The surface covered by the binder was a patch of helix and loop where charged side chains lay beside hydrophobic and aromatic ones. It belonged to an RNA polymerase alpha subunit C-terminal domain-containing protein from Eubacteriales, and the binder was a nanobody. All structures and binding effects were computed with a model, and none was measured.

Target: MNIDILLKKLAKPAQRAIENEGITTMEQLSRYSEKEFSELHGIGKNAMNIIKEIMSENDVAFSDKK

Starting nanobody: QVQLQESGGGLVQAGGSLRLSCAAAGRTSSLRVTGWFRQAPGKEREFVGTMELSSGRTYYADSVKGRFIISRDNAKNTVYLQMNSLKPEDTAVYYCAATSRPLLTEKTAAYWGQGTQVTVSS

Residues are numbered sequentially along each chain, without an antibody numbering scheme, and every edit was to the binder. Its CDR3 loop made most of the starting contacts, with Leu103 resting against target Ile23, Gln28, Arg31 and Tyr32. Binder Arg101 formed a salt bridge with target Glu21, and binder Arg32, in CDR1, formed one with target Glu36.

## Step 1: Positions 50 and 103

The edits were threonine 50 to glutamate, at a CDR2 site without steady contact, and leucine 103 to isoleucine, on the patch around target Ile23. Owing to the pair, the complex was predicted to strengthen, and this became the working design. Ile103 kept leucine's partners, Glu50 formed a salt bridge with target Arg31, and binder Tyr59 reached target Glu27. The charge pair plausibly helped, although neither edit was tested alone.

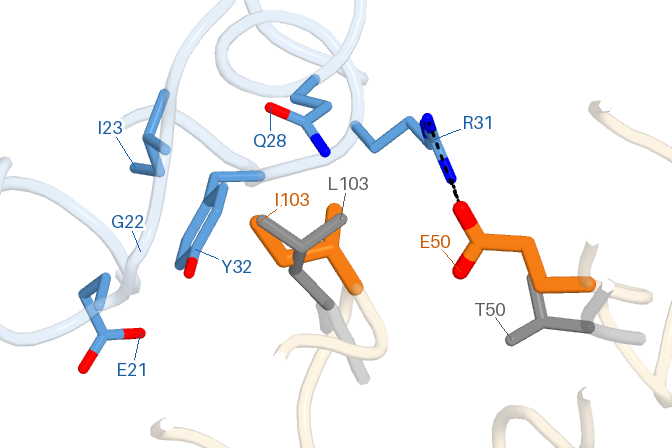
Threonine 50 to glutamate and leucine 103 to isoleucine near target Ile23, Gln28, Arg31 and Tyr32, with old side chains gray, new ones orange and target residues blue. The close-ups each come from a single predicted structure, whose polar contacts are dashed; the text counts only contacts that most of the models share.

## Step 2: Position 102

The edit was proline 102 to methionine, replacing a CDR3 ring that lay against target Arg31 and Tyr32. Compared with the working design, it was predicted to reduce affinity sharply. No reliable binding arrangement emerged. Proline restricts the backbone and may have been bracing the loop in this sequence.

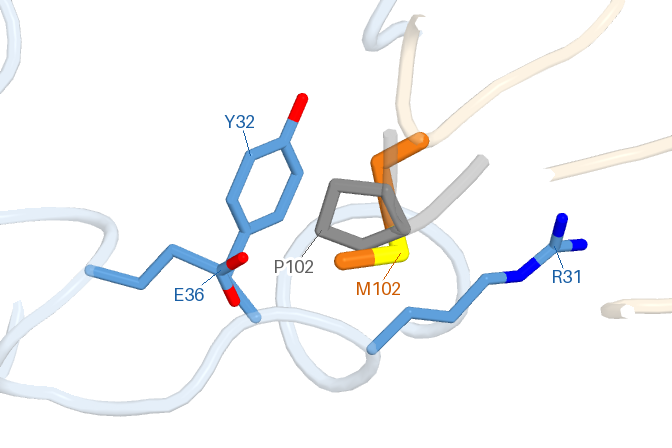
Proline 102 to methionine near target Arg31, Tyr32 and Glu36.

## Step 3: Positions 52, 59, 103 and 108

This step changed glutamate 52 to tryptophan, tyrosine 59 to tryptophan, isoleucine 103 to glutamate and threonine 108 to tyrosine. Glu52 had no steady partner, Tyr59 met target Glu27 and Arg31, Ile103 covered the Ile23 patch, and Thr108 touched target Glu21. With these in place, modelled engagement was far worse. The binder could not be placed confidently, perhaps because of the added bulk or the charge on a largely nonpolar patch.

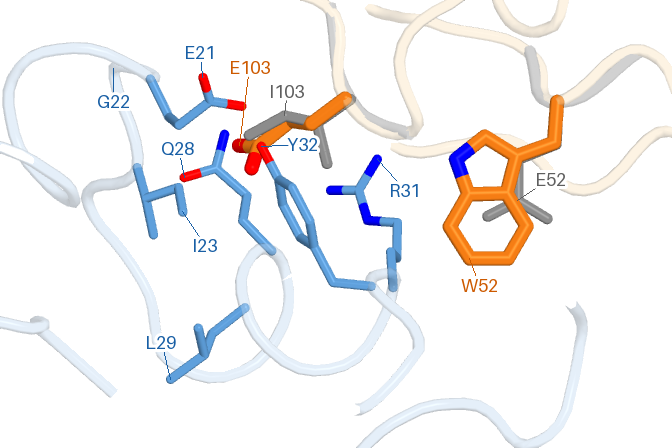
Isoleucine 103 to glutamate and glutamate 52 to tryptophan, overlaid on the earlier pose near target Ile23, Gln28, Arg31 and Tyr32.

## Step 4: Position 103

The edit was isoleucine 103 to aspartate, again against target Ile23, Gln28, Arg31 and Tyr32. The prediction, in short, was much worse binding. No dependable complex formed. Despite the nearby arginine, the site apparently needed a hydrocarbon side chain, as burying a carboxylate costs it its surrounding water.

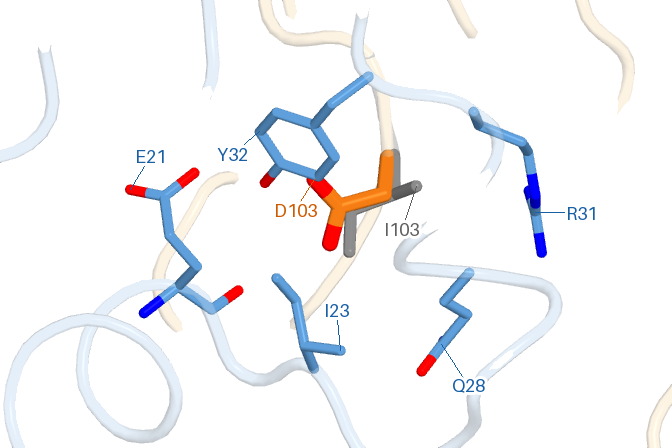
Isoleucine 103 to aspartate, overlaid on the earlier pose near target Ile23, Gln28, Arg31 and Tyr32.

## Step 5: Positions 32, 50, 52 and 103

The edits were arginine 32 to isoleucine, glutamate 50 to glycine, glutamate 52 to aspartate and isoleucine 103 to phenylalanine. Arg32 and Glu50 had paired with target Glu36 and Arg31, Glu52 was free, and Ile103 sat on the patch. Together they greatly weakened the predicted complex. Its geometry was unresolved, and either the lost salt bridges or the larger ring could have contributed.

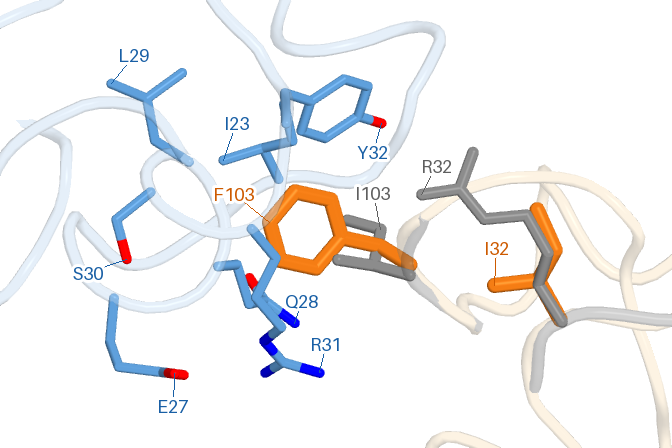
Isoleucine 103 to phenylalanine and arginine 32 to isoleucine, overlaid on the earlier pose near target Ile23, Gln28, Arg31 and Tyr32.

## Step 6: Positions 32 and 102

This step changed arginine 32 to tyrosine and proline 102 to tyrosine, replacing the partners of target Glu36 and of target Arg31 and Tyr32, respectively. Expected affinity fell far below that of the working design. No convincing placement was found, possibly because a charge pair and a backbone restraint vanished together.

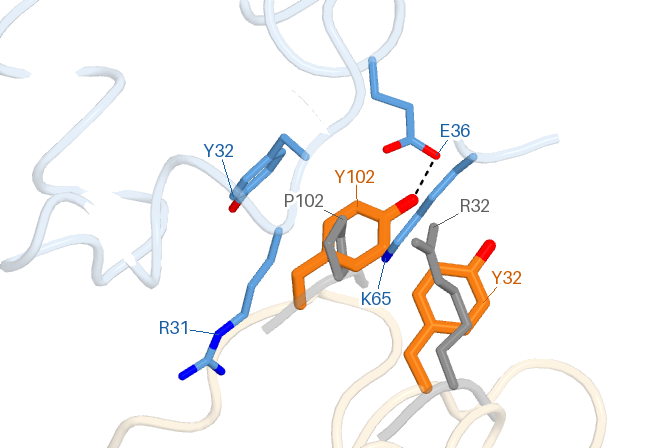
Arginine 32 to tyrosine and proline 102 to tyrosine near target Arg31, Tyr32 and Glu36.

## Step 7: Positions 52, 103 and 107

The edits were glutamate 52 to serine, isoleucine 103 to valine and lysine 107 to glutamine. Glu52 lacked a partner, Ile103 covered the patch, and Lys107 lay against target Asn20. With these in place, the target was engaged better in the model, and the variant became the working design. Ser52 remained free, Val103 lost target Ile23 but kept its other neighbors, and Gln107 spread across target Asn20, Glu21 and Gly22. That broader contact may have offset the smaller valine.

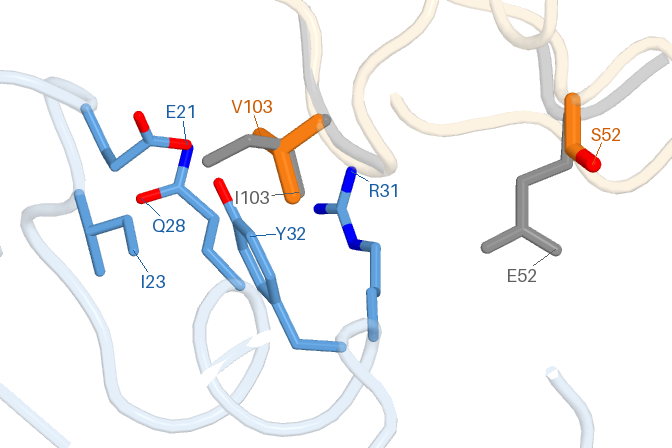
Isoleucine 103 to valine and glutamate 52 to serine near target Ile23, Gln28, Arg31 and Tyr32.

## Step 8: Position 52

The edit was serine 52 to glutamine, at a CDR2 site still without steady contact. The forecast was worse binding. Gln52 only grazed target Arg31, so in this arrangement its extra length seemed to gain little.

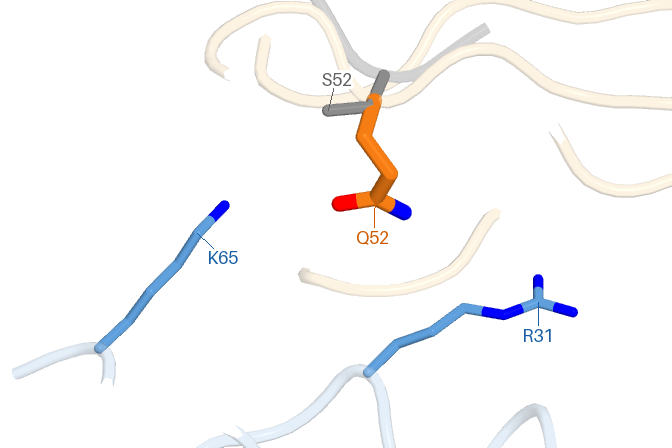
Serine 52 to glutamine near target Arg31 and Lys65.

## Step 9: Positions 102, 103 and 107

This step changed proline 102 to arginine, valine 103 to proline and glutamine 107 to arginine. The first two had lain against target Arg31 and Tyr32, and Gln107 along target Asn20 to Gly22. Owing to these edits, the modelled complex weakened severely. It had no trustworthy geometry. Moving the proline could have reshaped CDR3, and Arg102 may have been repelled by target Arg31.

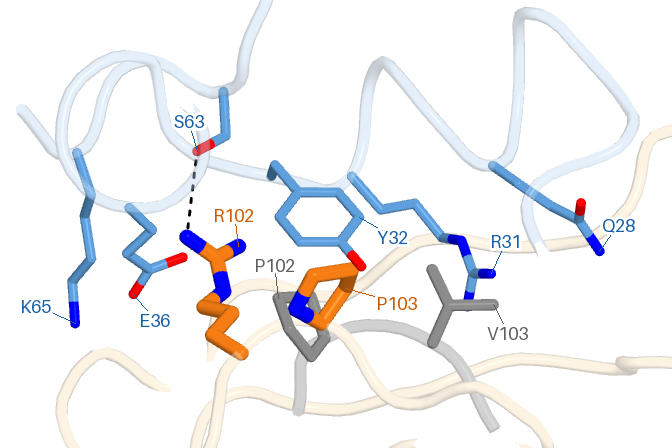
Proline 102 to arginine and valine 103 to proline near target Gln28, Arg31, Tyr32 and Glu36.

## Step 10: Position 101

The edit was arginine 101 to lysine, at the CDR3 salt bridge with target Glu21. Compared with the working design, it was predicted to enhance affinity, and it was carried forward. Lys101 kept the bridge. Its smaller charged group may have fitted more easily, but the contacts did not explain the gain.

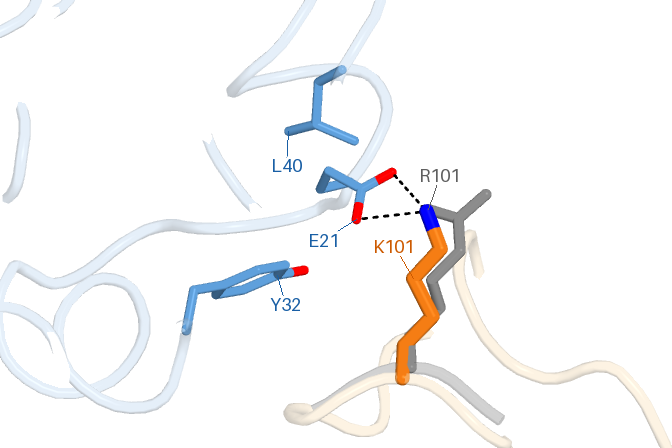
Arginine 101 to lysine near target Glu21, Tyr32 and Leu40.

## Step 11: Positions 102 and 107

The edits were proline 102 to methionine, beside target Arg31 and Tyr32, and glutamine 107 to lysine, along target Asn20 to Gly22. With both in place, predicted engagement was worse. The binder shifted, and Met102 reached target Ile23, Glu36, Phe37 and Leu40, packing and forming backbone hydrogen bonds with target Glu21 and Tyr32 as well. Val103 gained a backbone bond to target Glu21 but left Arg31. Lys107 held no steady contact, and binder Tyr59 and Thr105 lost their hydrogen bonds. The losses apparently outweighed the gains.

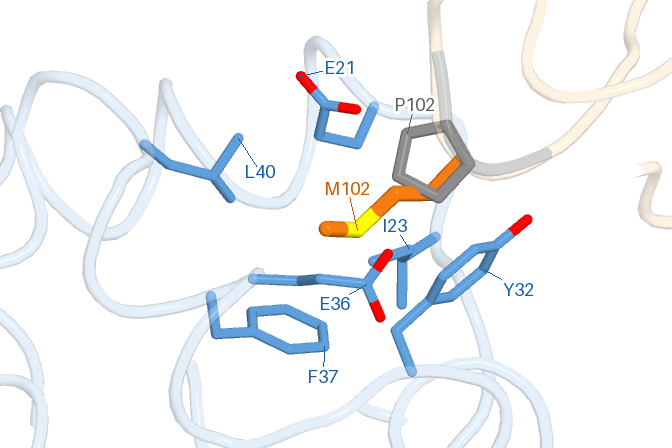
Proline 102 to methionine near target Glu21, Tyr32, Phe37 and Leu40, with the old binder laid onto the new pose.

## Step 12: Positions 103 and 110

This step changed valine 103 to isoleucine, against target Gln28, Arg31 and Tyr32, and alanine 110 to aspartate, at a CDR3 site without steady contact. The computed verdict was much worse binding. No reliable arrangement appeared. Isoleucine had been tolerated earlier, which cast suspicion on the new charge without establishing it as the cause.

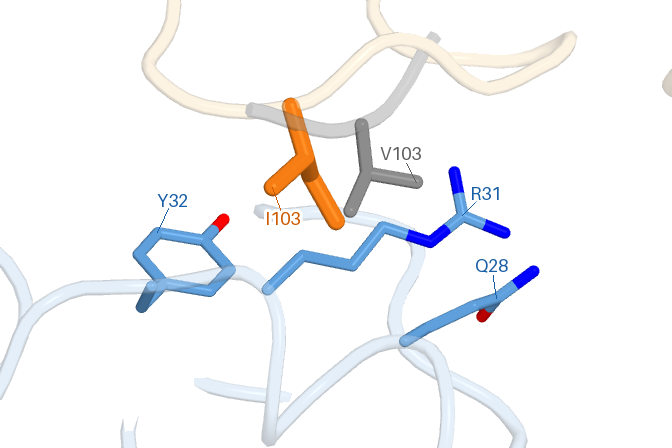
Valine 103 to isoleucine near target Gln28, Arg31 and Tyr32.

## Step 13: Positions 50, 101 and 107

The edits were glutamate 50 to threonine, lysine 101 to glycine and glutamine 107 to serine. The first two had bridged to target Arg31 and Glu21, and Gln107 had covered target Asn20 to Gly22. Together they weakened the predicted complex drastically. The binder found no settled position, consistent with a need for charge pairing.

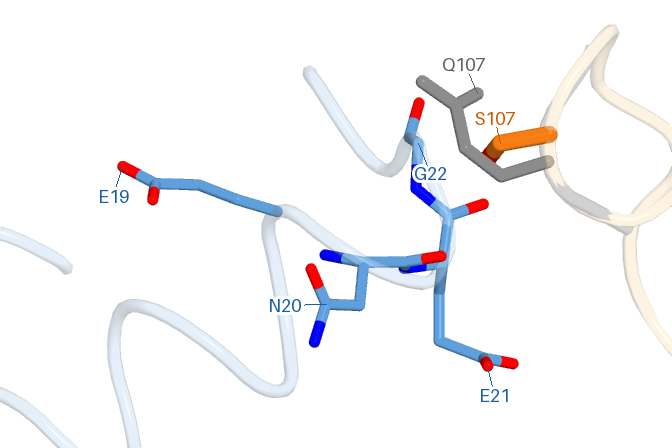
Glutamine 107 to serine, overlaid on the earlier pose near target Asn20, Glu21 and Gly22.

## Step 14: Positions 102 and 103

This step changed proline 102 to methionine and valine 103 to isoleucine, both beside target Arg31 and Tyr32. Relative to the working design, the pair was predicted to reduce affinity greatly. No credible complex formed, suggesting that added hydrophobic bulk did not by itself make up for losing proline.

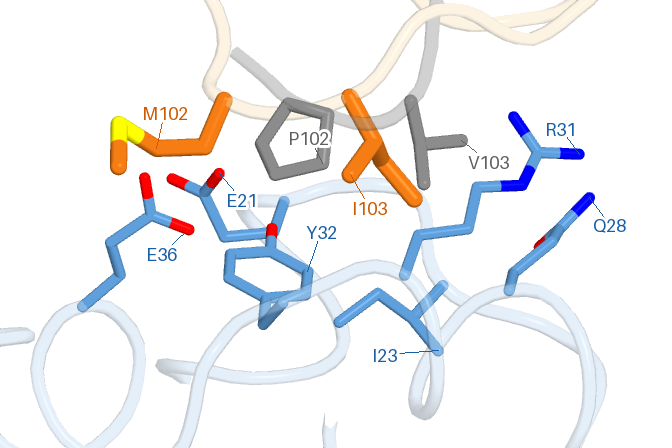
Proline 102 to methionine and valine 103 to isoleucine near target Ile23, Gln28, Arg31 and Tyr32.

## Step 15: Positions 50, 59, 107 and 108

The edits were glutamate 50 to arginine, tyrosine 59 to aspartate, glutamine 107 to arginine and threonine 108 to tryptophan. Glu50 had paired with target Arg31, Tyr59 had hydrogen-bonded to target Glu27, and the other two had touched target Glu21. With these in place, modelled engagement was far poorer. The placement was uncertain. Both CDR2 edits put like charges where partners had been, making repulsion a plausible contributor.

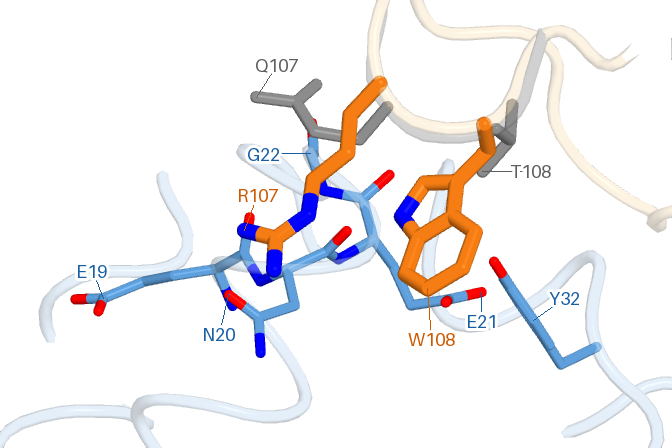
Glutamine 107 to arginine and threonine 108 to tryptophan, overlaid on the earlier pose near target Asn20, Glu21 and Gly22.

## Step 16: Positions 59 and 105

This step changed tyrosine 59 to threonine and threonine 105 to isoleucine. Their side chains had hydrogen-bonded to target Glu27 and the backbone of target Glu21, respectively. In brief, binding was expected to worsen. The binder shifted, Thr59 kept only target Arg31, and Ile105 met target Gly22, Ile23 and Gln28. Pro102 and Gln107 also lost contacts. The new packing seemed a poor exchange for the hydrogen bonds.

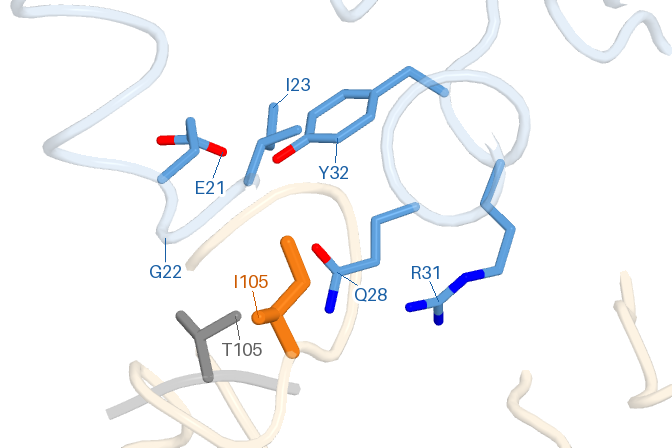
Threonine 105 to isoleucine near target Glu21, Gly22, Ile23 and Gln28.

## Step 17: Positions 52, 55, 102 and 103

The edits were serine 52 to glutamine, serine 55 to asparagine, proline 102 to methionine and valine 103 to isoleucine. Neither serine had a steady partner, while Pro102 and Val103 lay against target Arg31 and Tyr32. Owing to the combination, the predicted complex strengthened, and it became the working design.

The binder shifted. Met102 reached target Phe37 and Leu40 and made backbone hydrogen bonds with target Glu21 and Tyr32. Ile103 covered target Gly22, Ile23, Gln28 and Arg31, its backbone bonding to that of target Glu21. Gln52 hydrogen-bonded to the backbone of target Arg31 and leaned on Tyr32, while Asn55 stayed free. Binder Arg32 switched from target Glu36 to Glu21, and Tyr59 released target Glu27.

Only the CDR2 edits distinguished this variant from step 14. Gln52, unhelpful alone in step 8, may have steadied the arrangement that Met102 required, although a role for Asn55 could not be excluded.

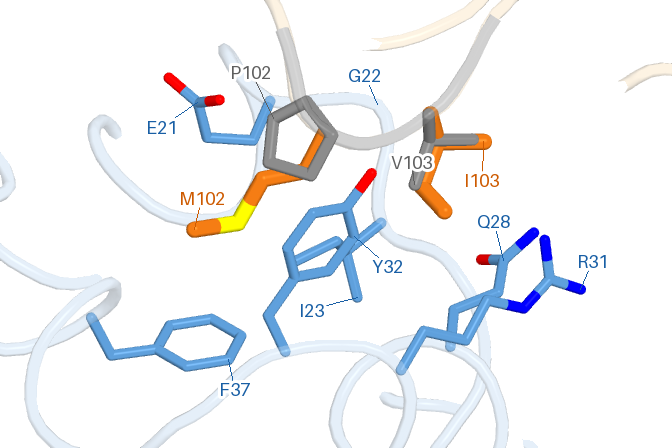
Proline 102 to methionine and valine 103 to isoleucine near target Glu21, Ile23, Tyr32 and Phe37, with the old binder laid onto the new pose.

## Step 18: Position 108

The edit was threonine 108 to asparagine, at a CDR3 residue that now only brushed target Asn20, Glu21 and Gly22. Compared with the working design, it was predicted to lower affinity steeply. Asn108 grazed target Glu21, binder Arg32 returned to target Glu36, and Gln52 lost its hydrogen bond. So large an effect from so marginal a contact suggested that threonine helped position the loop.

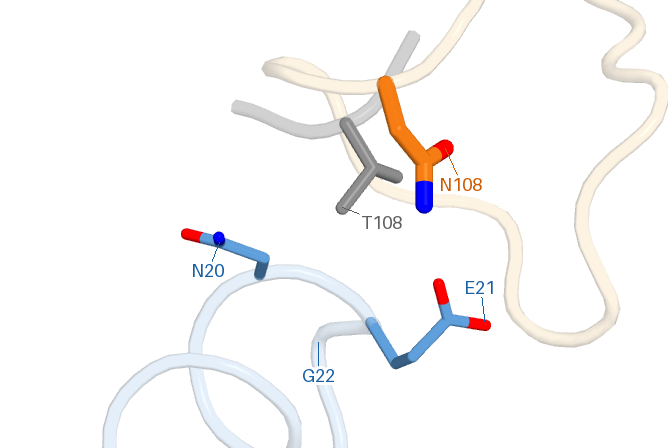
Threonine 108 to asparagine near target Asn20, Glu21 and Gly22.

## Step 19: Positions 59 and 103

This step changed tyrosine 59 to tryptophan, against target Arg31, and isoleucine 103 to leucine, on the Ile23 patch. With both in place, the target was engaged far worse in the model. No dependable arrangement remained. Leucine had served in the starting design, so either the larger ring or a stricter fit after the shift may have been responsible.

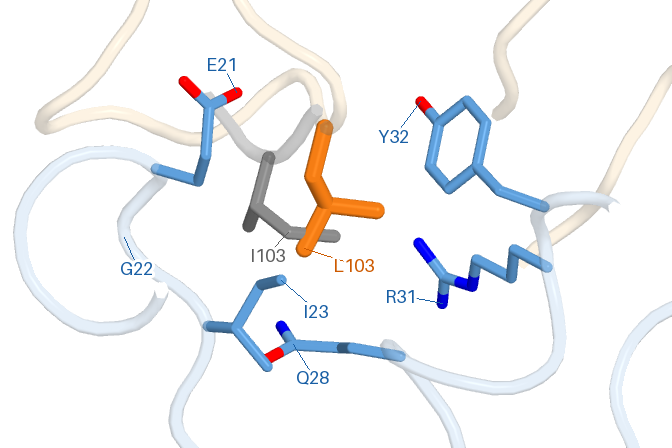
Isoleucine 103 to leucine near target Gly22, Ile23, Gln28 and Arg31.

## What the predictions favored

The best design came from step 17. It had a confidently modelled interface and was predicted to bind far better than the starting nanobody.

Final nanobody: QVQLQESGGGLVQAGGSLRLSCAAAGRTSSLRVTGWFRQAPGKEREFVGEMQLSNGRTYYADSVKGRFIISRDNAKNTVYLQMNSLKPEDTAVYYCAATSKMILTEQTAAYWGQGTQVTVSS

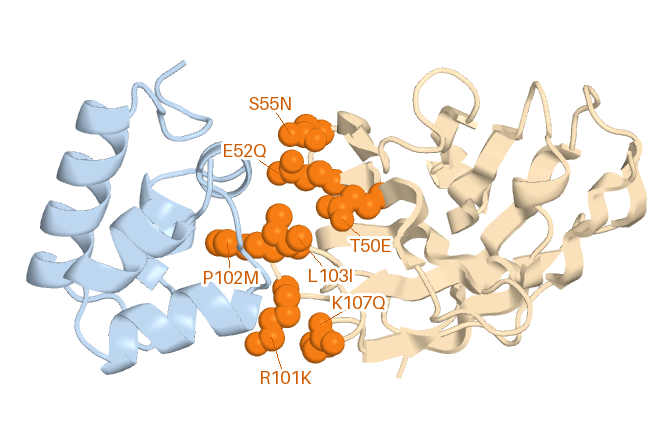
The whole final complex, with the target pale blue, the binder pale orange and side chains that differ from the start as orange spheres.

The predictions favored a hydrophobic CDR3 center flanked by complementary charges. Position 103 suited a branched aliphatic side chain, isoleucine in the final arrangement, against target Ile23, Gln28 and Arg31. Methionine at 102 reached target Phe37 and Leu40, but paid off only in the design that also had Gln52 and Asn55. Target Glu21 was met by positive side chains at binder positions 32 and 101, with lysine preferred at 101. Target Arg31 was met by glutamate at 50, tyrosine at 59 and, at its backbone, glutamine at 52. At the margin, the favored designs kept Thr105, Gln107 and Thr108.

The predictions argued against an acid at 103, asparagine at 108, and replacing Pro102 without accompanying CDR2 changes. Variants that removed salt bridges or added bulky aromatic rings also fared poorly, although those edits always came in groups. One possible repulsion, between binder Arg57 and target Lys66, remained untested.